# Fitting a minibinder to a sheet of aromatics and arginines

A tryptophan lies exposed on a β-sheet of the glucose-repressible alcohol dehydrogenase transcriptional effector-like protein from Saccoglossus kowalevskii. With its aromatic neighbors and the arginines of nearby loops, it formed the site for a 65-residue minibinder.

The target sequence was: MTSNTPRWVEEPGVGLCYYARNCGLSEFPSEVFDESRRNVVWIWLNRNNISEIPENISCLRHLRSLLLYDNNLRTIPDNIGNLSQLEVLFLHGNPLIDLPVSLRRLKNLRYFSCDVIDGILEEDVRIMNNKTEIRKLFDKVFKRK

The binder began as: MTDDLYDMLIYYLLKMEAQPKSNKSSKEGKKVVEYAFKVLPTGDPEDLRKALKMFKKSFKFDWFA

All structures here, and all verdicts on whether binding rose, fell or held steady, came from computation rather than measurement. A script chose the replacements, and each candidate was built on and compared with the best design so far, called the baseline.

At the start, the binder's first helix lay across the sheet, placing its Y11 and L14 against that tryptophan, the target's W44. Its second helix met the target loop around I127.

## The helix ends and the tail

The first candidate, K15R/E17D/A65P, was predicted to be beneficial and became the baseline. Binder R15 kept the lysine's salt bridge to target E11 and also lay against target E11 and W42. The shorter binder D17 preserved the glutamate's links to target R110 and Y111. In the tail, where A65 had no lasting partner, proline rested on target Y19 and made a backbone hydrogen bond to target R21. The added contacts plausibly helped, though no replacement could be credited alone.

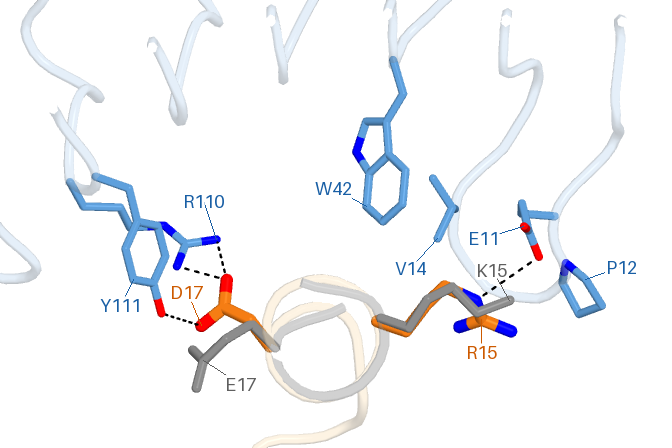
K15R and E17D are shown with old side chains in gray, new ones in orange, and target residues including E11, W42, R110 and Y111 in blue. Each close-up shows one of several predicted models, with close polar atoms joined by dashes; only those that persist from model to model count as bonds in the text.

With F37L/L40E/F64D, computed binding went down, and the candidate was dropped. Binder F37 had covered target Y111, I127 and N129, whereas leucine only grazed I127, and glutamate at binder position 40 found no steady partner. Binder D64 exchanged the phenylalanine's contact with target R21 for a salt bridge and backbone hydrogen bond to target R7. The lost nonpolar packing may have outweighed these polar gains.

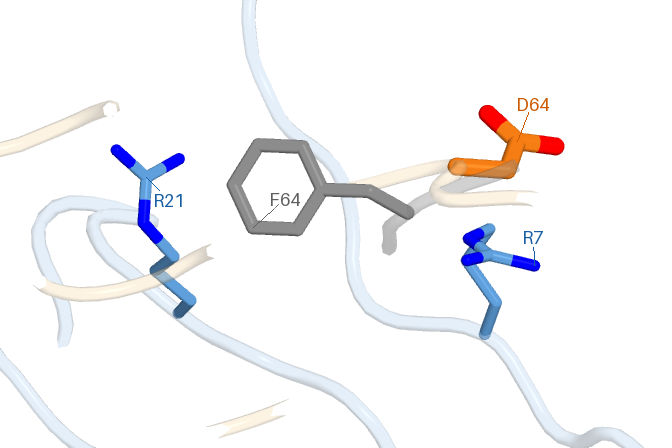
F64D is shown beside target R7 and R21.

F37V/W63N made the design more likely to bind, by the model, and both replacements were carried forward. Binder W63 had no stable contact, but asparagine lay against target V9 and hydrogen bonded to target E11 and, through its backbone, R7. Binder V37 left the phenylalanine's partners for target M128, while binder L13 settled against target Y111. A better anchored tail is a reasonable explanation, although neither replacement was tested separately.

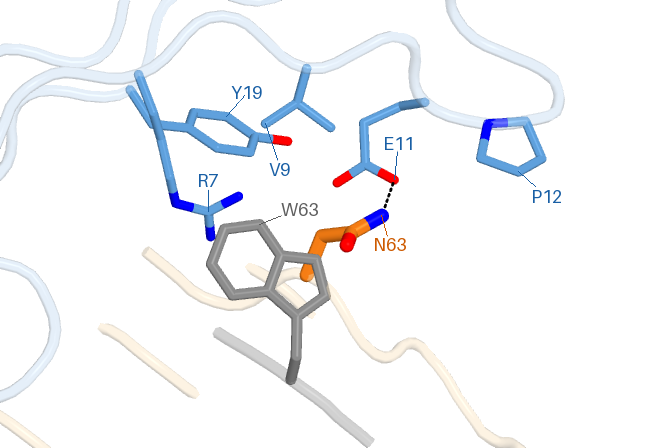
W63N appears near target R7, V9 and E11, with the old binder laid onto the new pose.

## The first helix and its aromatic bed

D4E/I10V was predicted to be neutral, so the baseline stayed. Binder D4 had formed a salt bridge with target R21, which the longer glutamate scarcely touched. Valine at binder position 10, one carbon smaller than isoleucine, still leaned on target F90.

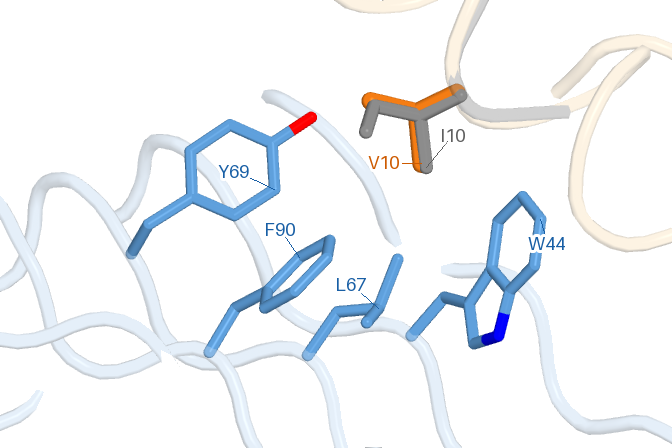
I10V is drawn with target W44, L67, Y69 and F90.

I10V alone also left computed binding about level and was not kept. Contact with target F90 survived, suggesting that isoleucine's extra carbon contributed little.

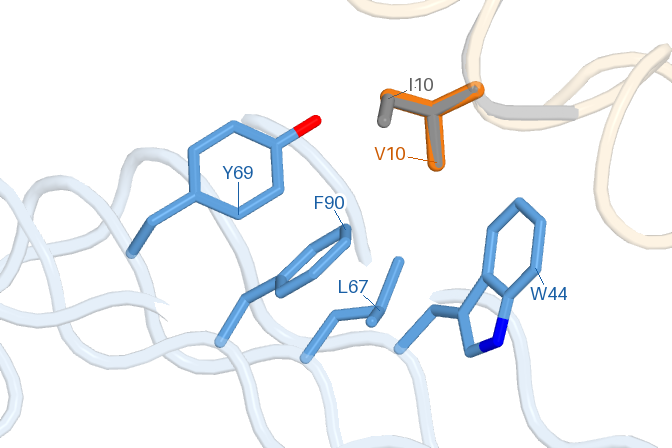
Target W44, L67, Y69 and F90 surround the I10V replacement.

D7A was computed to be unfavorable and was discarded. Binder D7 had formed salt bridges with target R21 and R47 and a hydrogen bond with target Y69. Alanine can make none of these side-chain bonds and only brushed the surface. As a lone replacement, it pointed to the value of a carboxylate between those arginines.

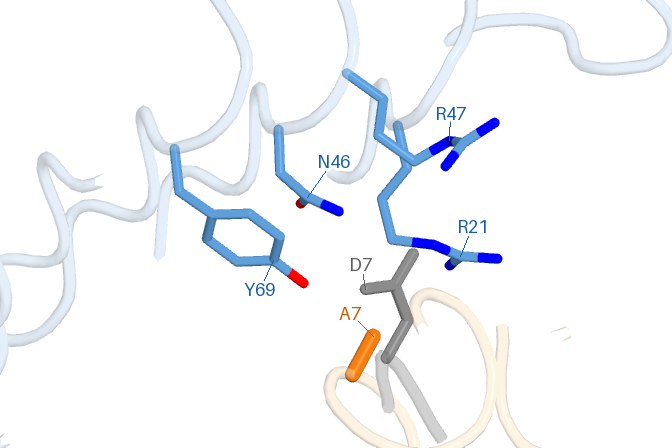
D7A is shown among target R21, N46, R47 and Y69.

For I10A, the model found no appreciable change in binding, and the baseline held. Alanine lost the isoleucine's packing against target F90 and made only glancing contact with target W44. Even a hydrophobic contact within the interface can apparently be dispensable.

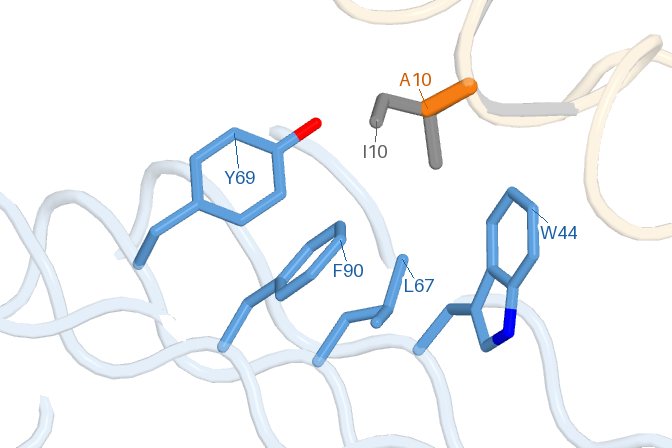
I10A appears with target W44, L67, Y69 and F90.

D4R/Y6F came out neutral in the prediction and was not adopted. Arginine at binder position 4 put a positive charge near target R21 in place of a salt bridge, a change perhaps softened by surrounding water. Binder F6 lay against target Y69 and H92 as tyrosine had, suggesting that the hydroxyl was optional.

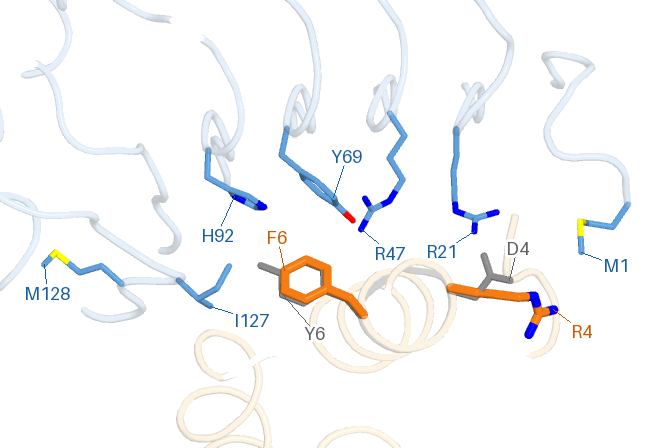
Y6F and D4R are drawn with target residues including R21, R47, Y69 and H92.

Computed binding fell sharply with Y6S/Y11R/D17T, which was rejected. Serine gave up the contacts of binder Y6 with target Y69 and H92. Binder R11 still touched target W44 and made a salt bridge where tyrosine had hydrogen bonded to target E11, but it brought positive charge near target R7. Binder T17 hardly reached the aspartate's partners, target R110 and Y111. The whole binder shifted and its tail lost contacts, so the damage could not be assigned to one replacement.

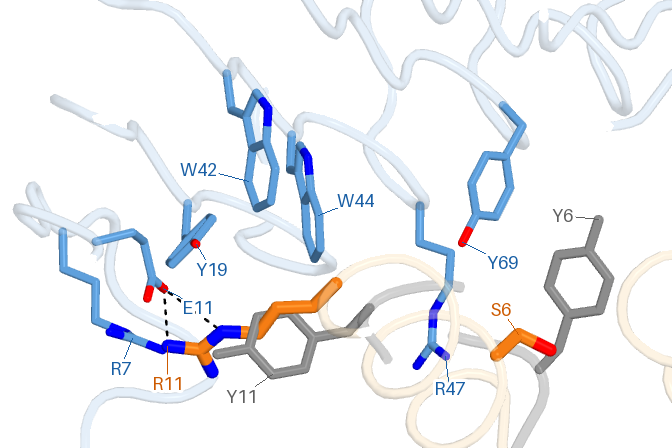
Y11R and Y6S are shown with target residues including R7, E11, W44 and Y69.

## Charged positions around the binder

R15Y left the design about as likely to bind, by the model, and arginine was retained. Tyrosine gave up the salt bridge to target E11 but preserved packing against target E11 and W42 and a hydrogen bond to the backbone of target P12. It also reached target V14. A large side chain covering this patch seemed able to stand in for the charge.

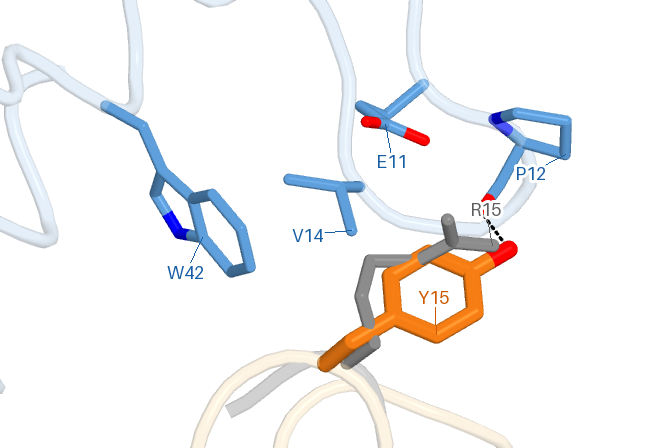
R15Y sits beside target E11, P12, V14 and W42.

K50E was computed to be neutral and was not carried forward. Neither lysine nor glutamate at this position on the binder's third helix made lasting contact with the target, which probably explains why reversing the charge mattered so little.

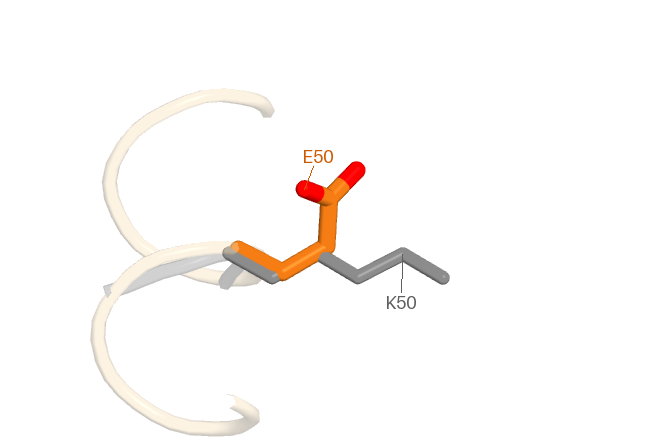
K50E is shown with no target residue close enough to draw.

Y6Q/R15N/L40A was predicted to be strongly deleterious and was set aside. Binder Q6 hydrogen bonded to target R47 but abandoned the ring's place against target Y69 and H92. Binder N15 had only a hydrogen bond to target E11 in place of arginine's broader grip, and binder A40 barely reached target M128, where leucine had packed. Packing diminished at every replaced position, and the new hydrogen bonds apparently could not compensate.

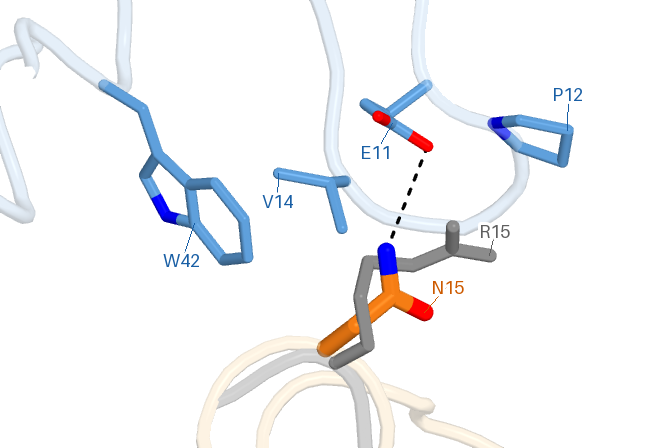
R15N is drawn near target E11, P12, V14 and W42.

On its own, D4E made little difference to computed binding, leaving the baseline in place. The salt bridge to target R21 again faded to a slight touch, further evidence that binder position 4 contributed little.

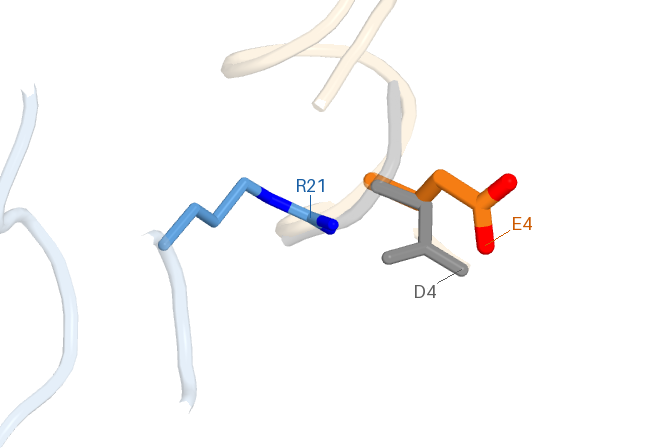
D4E appears next to target R21.

I10V/D17S was likewise predicted to be neutral and was not kept. Binder V10 stayed against target F90, while serine largely withdrew from target R110 and Y111, losing the salt bridge and hydrogen bond of binder D17. That tolerance hinted that the earlier Y6S/Y11R/D17T loss owed more to positions 6 or 11, though serine and threonine need not behave alike.

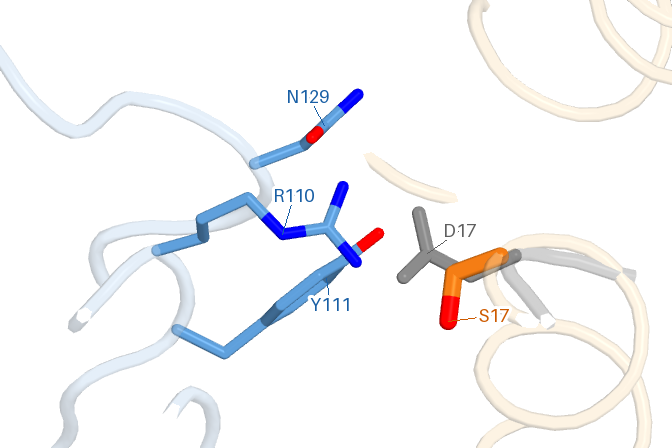
D17S is shown with target R110, Y111 and N129.

## The target's arginine-bearing loops

D7E/P41R made the design far less likely to bind, by the model, and was dropped. Binder E7 kept the salt bridges to target R21 and R47, but its hydrogen bond moved from target Y69 to N46, and binder D4 and R15 lost contacts. Binder R41, replacing a proline that lay against target R126 and M128, gained a hydrogen bond to the R126 backbone and a salt bridge to target E133. The longer acid may have disturbed the seating of the first helix, but the arginine could also have been responsible.

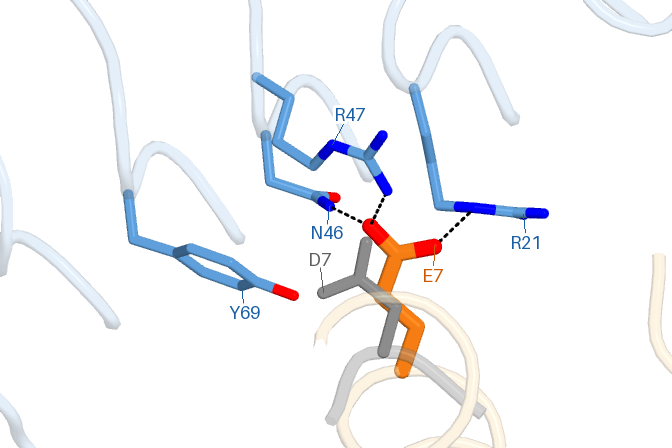
D7E lies among target R21, N46, R47 and Y69.

Y6R/Y11L was computed to be highly unfavorable, and the baseline stood. Arginine at binder position 6 left target Y69 and H92 and approached the like charge of target R126. Binder L11 still touched target W44 but could not supply tyrosine's hydrogen bond to target E11. Lost aromatic contacts and charge repulsion were both plausible causes.

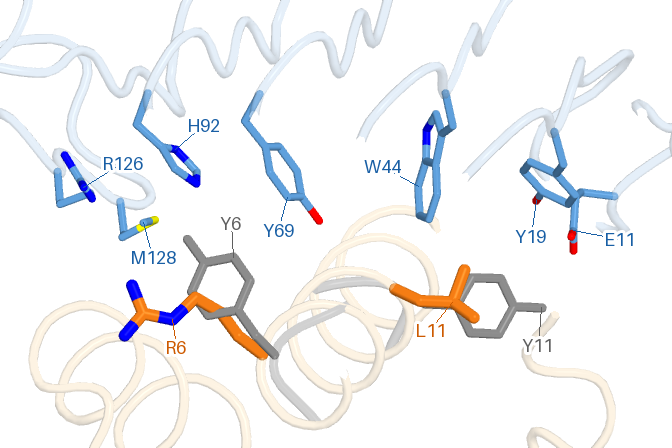
Y11L and Y6R appear with target residues including E11, W44, Y69, H92 and R126.

With P41N, computed binding went up, and the replacement was kept. Where proline had rested against target R126 and M128, binder N41 packed against target R126 and I127. It hydrogen bonded through its own backbone to R126 and also bonded to the backbone of I127. Nearby, binder V37 moved from target M128 to N129. Unlike proline, asparagine can donate hydrogen bonds and leaves the backbone freer, which probably helped the second helix fit this loop.

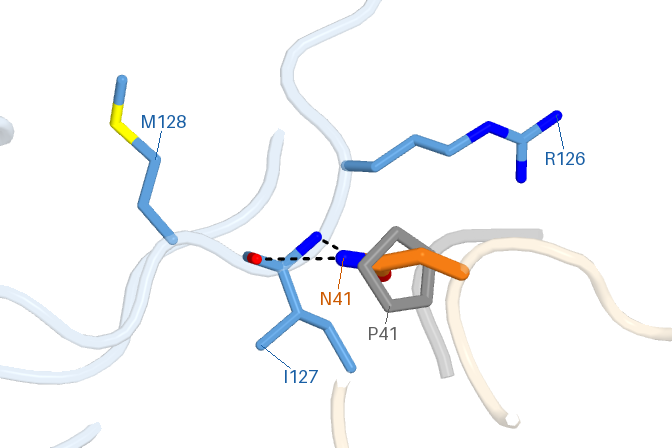
P41N is drawn against target R126, I127 and M128.

## What this target wants from a binder

The best design combined K15R/E17D/F37V/P41N/W63N/A65P. It was predicted to be far more likely to bind than the starting design, and its interface was modelled with confidence.

Its sequence was: MTDDLYDMLIYYLLRMDAQPKSNKSSKEGKKVVEYAVKVLNTGDPEDLRKALKMFKKSFKFDNFP

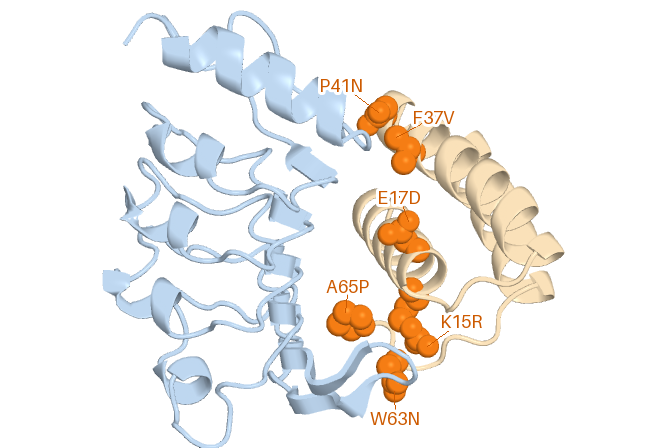
The final complex is shown with the target in pale blue, the binder in pale orange, and side chains that differ from the start as orange spheres.

The predictions favored aspartate at binder position 7, between target R21, R47 and Y69. They also favored an aromatic ring at binder position 6 against target Y69 and H92, and tyrosine at binder position 11 against target W44 and E11, although those rings were only removed alongside other replacements. Binder position 15 suited a large side chain, arginine or tyrosine, over target W42. Binder L14 occupied the hydrophobic center but was never varied.

At the edges, the model preferred asparagine at binder position 41, bonding to the target's loop backbone. Binder V37 and the tail's N63 and P65 arrived in favorable combinations, so their individual worth remained uncertain. Binder positions 4, 10 and 50 tolerated the replacements tried, and position 17 accepted serine.

The predictions argued against removing the acid at binder position 7, and against combinations that lengthened it, stripped the rings from positions 6 and 11, gave up leucine at position 40, or brought arginines close to target R7 or R126.